Client: My target is a DNA-binding protein from Verrucomicrobiota, possibly a single domain: MKLPLLAFVAVLSLATARAETPTYTAADAAKHVGETATVTDKVEGAYQAKGGNIFLNMGGTHPNAPFTAFIPSTSAEKFPDFKKMEGATISVTGKITAHKDKAEIVVRDPEQLTVKDAAADKGEGEKTEPNKTEEASPSPAAP
My starting minibinder is: MTVERLVNELVDESYLKYRMTIEEDEEIYEMGKELLDEMKREGELTPEEFRKRFLEMRARFVKKYLQ

In silico complex, binder last:
């Protein structure tokens, strides 16, 4: 039963040799189906289906999101905080596949996801009006 | 390993293999759960038999939509 130490070493070496995976936006991902890459964009919706499969729609809202990070239900226990990703900018690394006319990455390992811009403003620092906007010059006439 | 975990594995695999919609994903899950309950009542619940019957059910479902 003690097999293939060689295989493990080789895999580790490959990981080091590929330090630079390309990075795309969610809208761009469909042009790169078949590549192993990182897709970085805002999560516009985080949904868990009845069976436990998790869908992180990125770069757009359902049903028009151009890219989805799919977490199989059998891996969902590793992502107990997936709802916190809604509204955040995340990076998803893996093989870009086609799913109908959209792009998708299957995420089974938390190392495939990195939160780049957590919901720092999802705290309660924001009271319904974005007081800190650079567009504050236009003044809050709208609401 | 419980057959309930097998339901999840088969549903995950089905979603990916057939590029299912979220709606189809949930429907296949519900059908798998119903099959599980039926087989529990029959006393015929083994992973191999469940997989066989699940795949037969899935084939009919897929044929209905791909056909």
């Amino acid at each position: 039963m003690k097999l293939p130490l060689l295989a493990f070493v080789a895999v580790l070496s490959l990981a080091t040799a590929r330090a630079e995976t390309p990075t795309y936006t969610a809208a761009d991902a469909a042009k790169h189906v078949g590549e192993t890459a990182t897709v970085t964009d805002k999560v516009e919706g985080a949904y868990q289906a009845k069976g436990g499969n998790i869908f992180l729609n990125m770069g757009g809202t359902h049903p028009n999101a151009p890219f989805t990070a799919f977490i199989p239900s059998t891996s969902a226990e590793k992502f107990p905080d997936f709802k916190k990703m809604e509204g955040a900018t995340i990076s998803v690394t893996g093989k870009i596949t086609a799913h109908k006319d959209k792009a998708e990455i299957v995420v089974r390992d938390p190392e495939q996801l990195t939160v780049k811009d957590a919901a720092a403003d999802k705290g309660e620092g924001e009271k319904t009006e974005p007081n800190k906007t650079e567009e504050a010059s236009p003044s809050p006439a709208a609401p | 390993m419980t057959v309930e975990r097998l339901v999840n594995e088969l549903v995950d695999e089905s979603y990916l293999k057939y590029r299912m919609t979220i709606e189809e994903d949930e429907e296949i899950y519900e059908m798998g759960k119903e099959l599980l309950d039926e087989m529990k009542r029959e006393g015929e619940l083994t992973p191999e038999e469940f997989r066989k019957r699940f795949l037969e059910m899935r084939a009919r479902f897929v044929k209905k939509y791909l056909q």
Where do they meet?

Consultant: Binder helix 1 lies against target Phe55, Phe70 and Pro72 through Thr74. The following loop meets target His99, and helix 2 covers target Tyr47 and Lys50. All structures and outcomes here are computed rather than measured.

Client: Binder Tyr15 touches target Phe55, Phe70 and His99 and hydrogen-bonds to Glu104; binder Leu16 touches target Phe70 and Val106. Give me a call on Tyr15→Lys + Leu16→Ala: keep, cut, or indifferent?

Consultant: Cut; predicted binding worsens sharply. No reliable pose emerges. Together, the replacements probably strip cover from a hydrophobic patch.

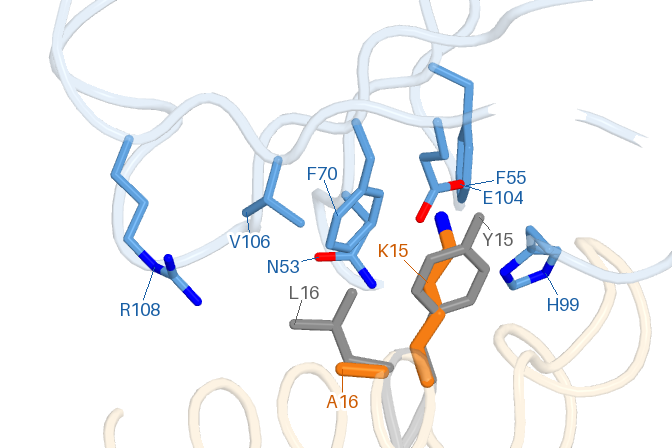
Tyr15→Lys + Leu16→Ala overlaid on the earlier pose near target Phe70 and Val106, with old side chains gray, new ones orange and target residues blue. In every panel, a dashed line is a polar contact in that particular model; the text follows the consensus of the predictions, so the two can differ.

Client: Would ordering Tyr15→Leu alone, at that same patch, give me a better binder?

Consultant: No, a far worse one is predicted, without a dependable pose. Hydrophobicity alone apparently cannot replace tyrosine's ring and hydroxyl.

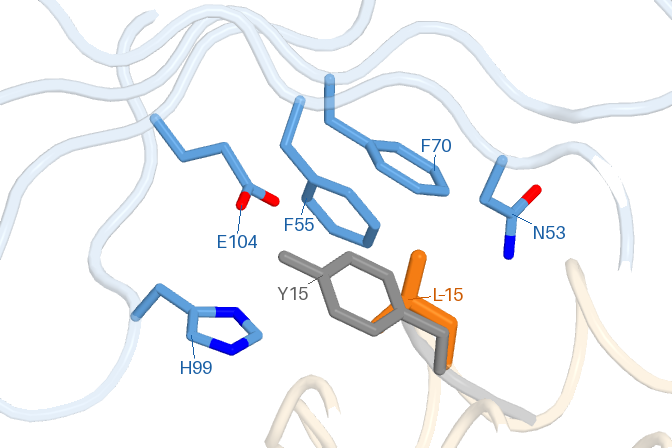
Tyr15→Leu overlaid near target Phe55, Phe70 and Glu104.

Client: In helix 2, Glu26 touches target Ala49 and hydrogen-bonds to Tyr47 and the Lys50 backbone. Does Glu26→Tyr strengthen the hold?

Consultant: No, modelled binding gets much weaker, and the placement is uncertain. A bulky neutral ring probably cannot reproduce the carboxylate's bonds.

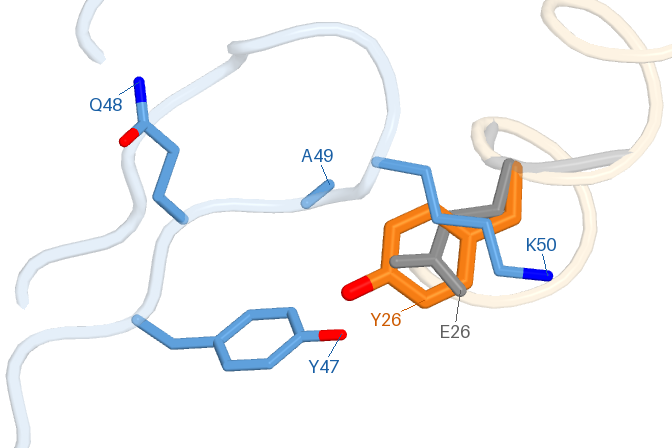
Glu26→Tyr overlaid near target Tyr47, Ala49 and Lys50.

Client: Binder Glu30 forms a salt bridge with target Lys50. Would Tyr15→Phe + Glu30→Asp be a stronger or weaker candidate?

Consultant: Much weaker, the prediction suggests. Asp30 keeps the bridge and Phe15 the aromatic packing, but contact with target Glu104 disappears. I suspect the missing hydroxyl, though this pair cannot isolate it.

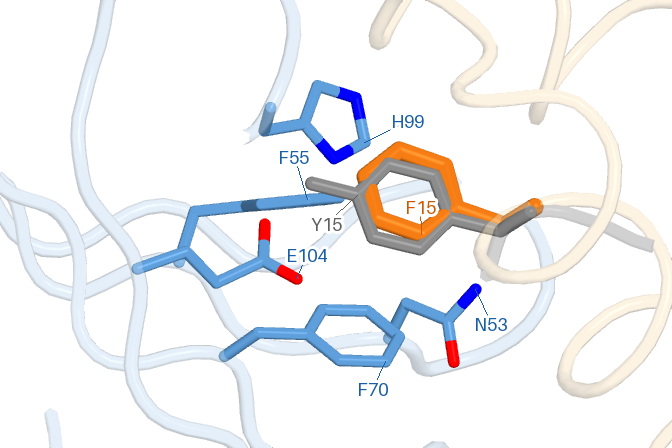
Tyr15→Phe beside target Phe55, Phe70 and Glu104.

Client: Binder Asp25 hydrogen-bonds to target Asn53, and binder Tyr29 rests against target Lys50 and Gly51. Your call on Tyr15→Trp + Asp25→Glu + Tyr29→Glu?

Consultant: Cut; computed binding worsens greatly, with no trustworthy pose. Crowding at 15 and 25 or lost packing at 29 could each contribute.

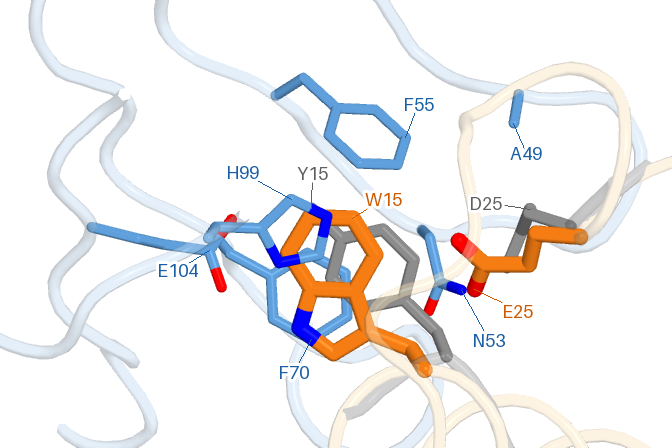
Tyr15→Trp + Asp25→Glu overlaid near target Asn53, Phe55 and Phe70.

Client: In helix 1, Glu9 grazes target Thr74, while Asp12 hydrogen-bonds to target Ser73 and Thr74, backbones included. Would Glu9→Val + Asp12→Asn + Glu26→Ser give me a better binder?

Consultant: No, a worse one is expected. Val9 still only grazes, Asn12 bonds to target Asn53, Ser73 and Thr74 but loses the backbone bonds, and Ser26 scarcely reaches the target. Binder Arg19 also loses its bond to target His99. The thinner bonding network may explain the decline.

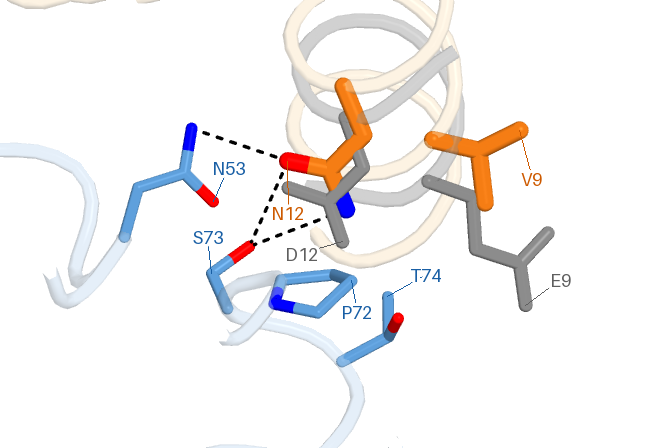
Asp12→Asn + Glu9→Val beside target Asn53, Ser73 and Thr74.

Client: The binder's loop residue Arg19 bonds to the target's Ala98 backbone and, through its own backbone, to His99. Does Arg19→Ser strengthen the hold?

Consultant: Yes, it strengthens predicted binding and becomes the running best. Ser19 gives up target Ala98, keeps the His99 bond and nestles against Lys100. A small neutral residue may suit that positive neighbor better.

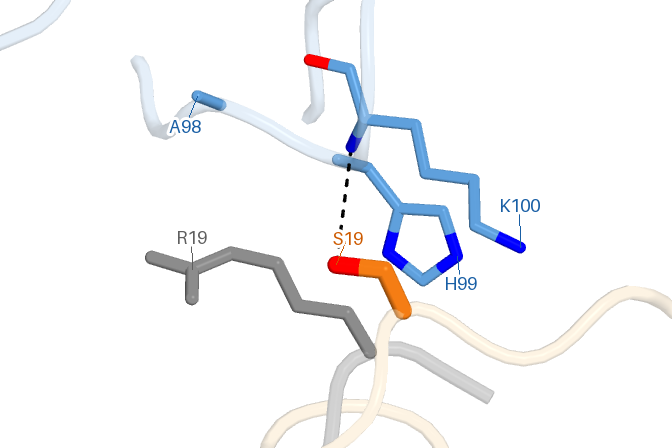
Arg19→Ser beside target Ala98, His99 and Lys100.

Client: Binder Asp12 now bonds to target Asn53 as well as Ser73 and Thr74. Would Asp12→Glu be stronger or weaker?

Consultant: Neither; it is predicted to be about equivalent, so Asp12 stays. Glu12 trades those bonds for packing against target Phe70 and Pro72 and a salt bridge to Arg108, while binder Asp25 loses packing against target Asn53. Gains and losses plausibly cancel.

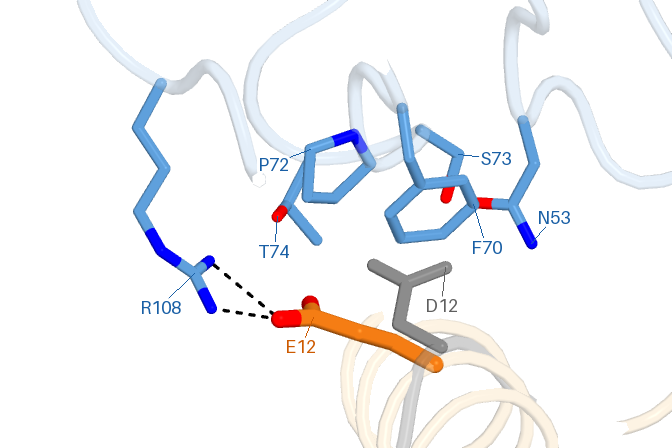
Asp12→Glu beside target Phe70, Pro72 and Arg108.

Client: Binder Tyr15 still bonds to target Glu104. Tyr15→Phe alone: keep, cut, or indifferent?

Consultant: Cut; modelled binding worsens. The ring still meets target Phe55, Phe70 and His99, but Glu104 is lost. Since only the hydroxyl is removed, its hydrogen bond very likely matters.

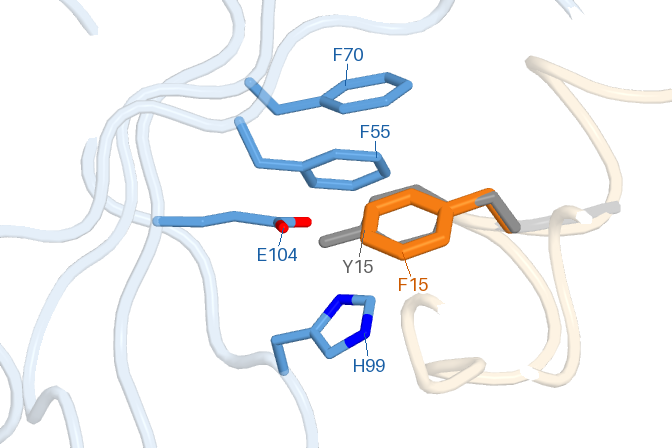
Tyr15→Phe beside target His99 and Glu104.

Client: Binder Asn8 brushes target Gly51, Ser73 and Thr74; binder Glu23 hydrogen-bonds to target His62. Would ordering Asn8→Lys + Glu23→Gln improve on what I have?

Consultant: Yes, a better binder is predicted, and it becomes the running best. Lys8 lies against target Ser73 and bonds to it through its own backbone, while binder Arg5 and Glu9 settle against target Thr74. Gln23 has no stable partner, and some contacts with target His62 and Asn53 vanish. Closer seating of helix 1 may outweigh that, though neither replacement is isolated.

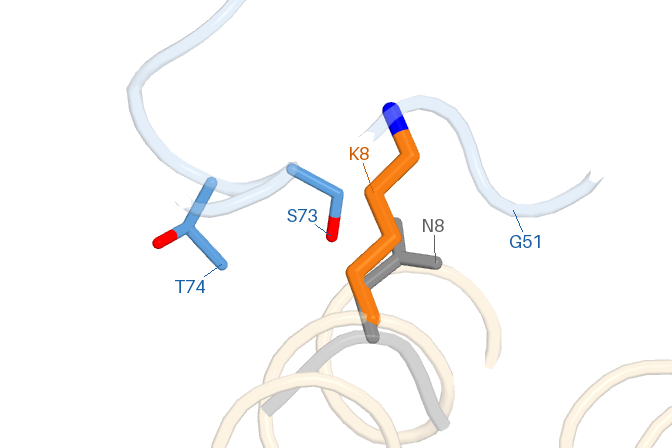
Asn8→Lys beside target Gly51, Ser73 and Thr74.

Client: Binder Asp12 still bonds to target Ser73 and Thr74; binder Gln23 and helix 3's Pro47 make no lasting contact. Does Asp12→Ile + Gln23→Glu + Pro47→Leu strengthen the hold?

Consultant: Yes, computed binding strengthens, and all three enter the running best. Ile12 sits against target Phe70, Pro72 and Thr74, Glu23 regains its bond to target His62, and Leu47 stays off the interface. Binder Ile22 also returns to His62, and Ser19 bonds to the target's Lys100 backbone. Extended hydrophobic packing plausibly helps, but the credit cannot be divided.

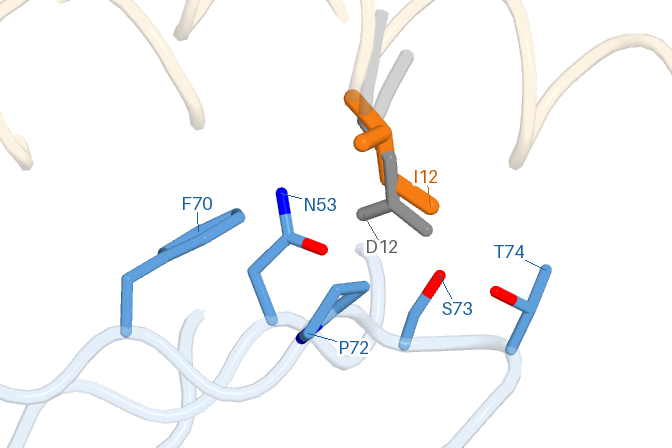
Asp12→Ile beside target Phe70, Pro72 and Thr74.

Client: Binder Ser19 holds target His99 and Lys100, binder Glu24 skims that lysine, and binder Asp25 meets target Asn53 and Phe55. Would Ser19→Arg + Glu24→Leu + Asp25→His be stronger or weaker?

Consultant: Far weaker, by prediction, with no settled pose. Restoring arginine undoes an earlier gain, and histidine may disrupt the Asn53 bond.

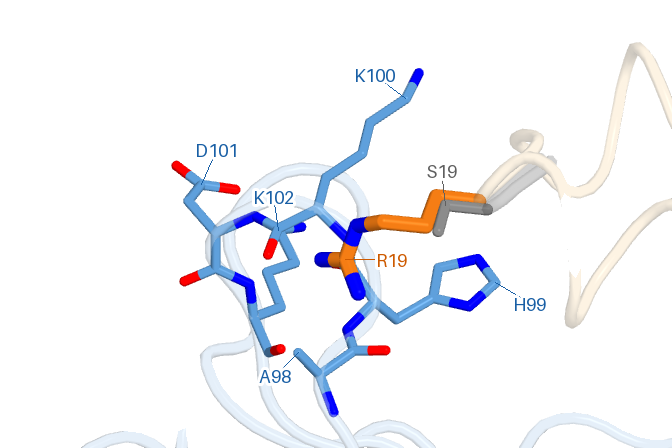
Ser19→Arg overlaid near target His99 and Lys100.

Client: Binder Lys8 touches target Ser73 and Thr74, and binder Tyr18, beside Ser19, just reaches target Lys100. Your call on Lys8→Leu + Tyr18→Trp + Ser19→Trp?

Consultant: Cut; expected binding falls steeply, and no convincing pose appears. The tryptophans might crowd the target around His99, though losing Lys8 could also matter.

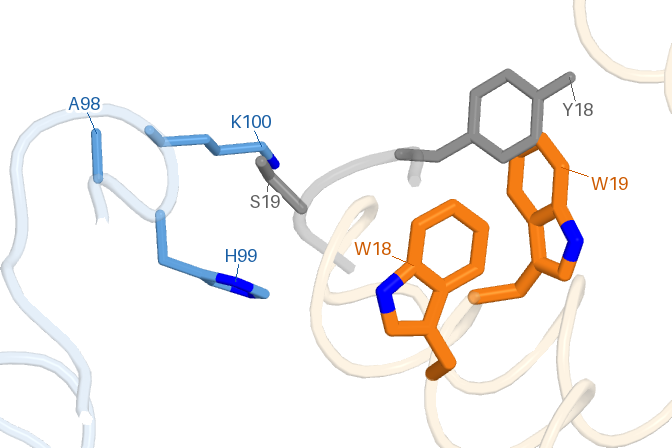
Ser19→Trp + Tyr18→Trp overlaid near target Ala98, His99 and Lys100.

Client: Binder Met20 bonds through its backbone to target His99, and binder Glu26 still grips target Tyr47 and Lys50. Would Met20→Ile + Glu26→Arg give me a better binder?

Consultant: No, a much worse one is predicted, with its placement unresolved. Reversing the charge beside Lys50 is a likely cause, although branched isoleucine could also strain the loop.

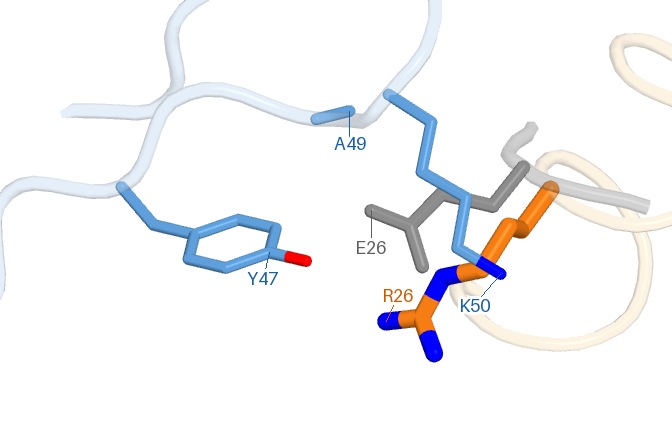
Glu26→Arg overlaid near target Tyr47, Ala49 and Lys50.

Client: With binder Tyr15 bonded to target Glu104 and binder Glu23 to target His62, does Tyr15→Glu + Glu23→Asn strengthen the hold?

Consultant: No, modelled binding gets far weaker, without a credible pose. Glu15 would remove the ring and put like charges together, while Asn23 may fall short of His62.

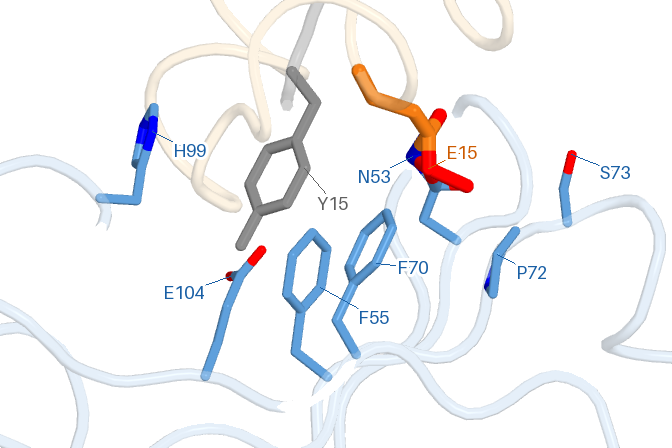
Tyr15→Glu with target Phe55, Phe70 and Glu104.

Client: Binder Met20 retains its backbone bond, and Glu30 its bridge to target Lys50. Would Met20→Phe + Glu30→Asp be stronger or weaker?

Consultant: Neither; predicted binding is about level, so the running best stands. Both interactions survive, though Asp30 loses its packing against Lys50. A backbone bond and a conserved charge apparently tolerate these changes.

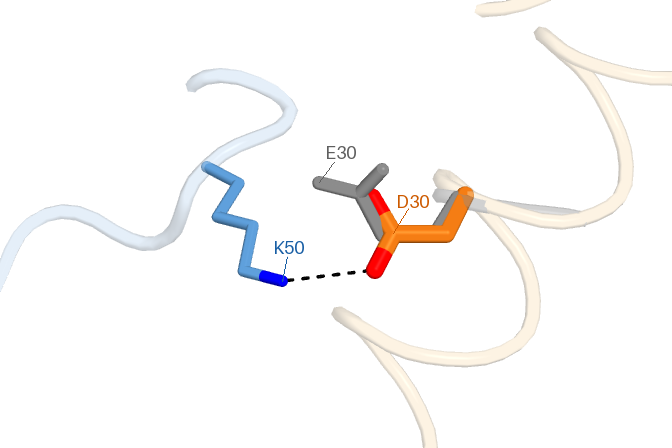
Glu30→Asp beside target Lys50.

Client: Which candidate is best overall?

Consultant: The one carrying Asn8→Lys + Asp12→Ile + Arg19→Ser + Pro47→Leu. It has a confidently modelled interface and is predicted to bind far better than the start: MTVERLVKELVIESYLKYSMTIEEDEEIYEMGKELLDEMKREGELTLEEFRKRFLEMRARFVKKYLQ

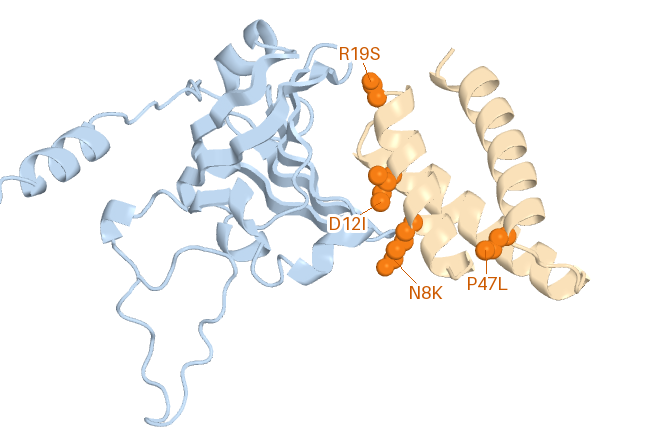
The final complex, with the target pale blue, the binder pale orange and side chains that differ from the start as orange spheres.

Client: What does this target want from a binder?

Consultant: The predictions favor tyrosine at binder position 15, its ring against target Phe55 and Phe70 and its hydroxyl on Glu104. They favor glutamate at 26, reaching target Tyr47 and Lys50, and serine over arginine at 19, beside target His99 and Lys100.

Binder Lys8, hydrophobic Ile12 and Leu16, Glu23, Asp25 and Tyr29 support the modelled interface, though their evidence comes from combined replacements. Position 20 appears to accept phenylalanine, and 30 either acid. Avoid replacing Tyr15 or Glu26, and be wary of bulk at 19.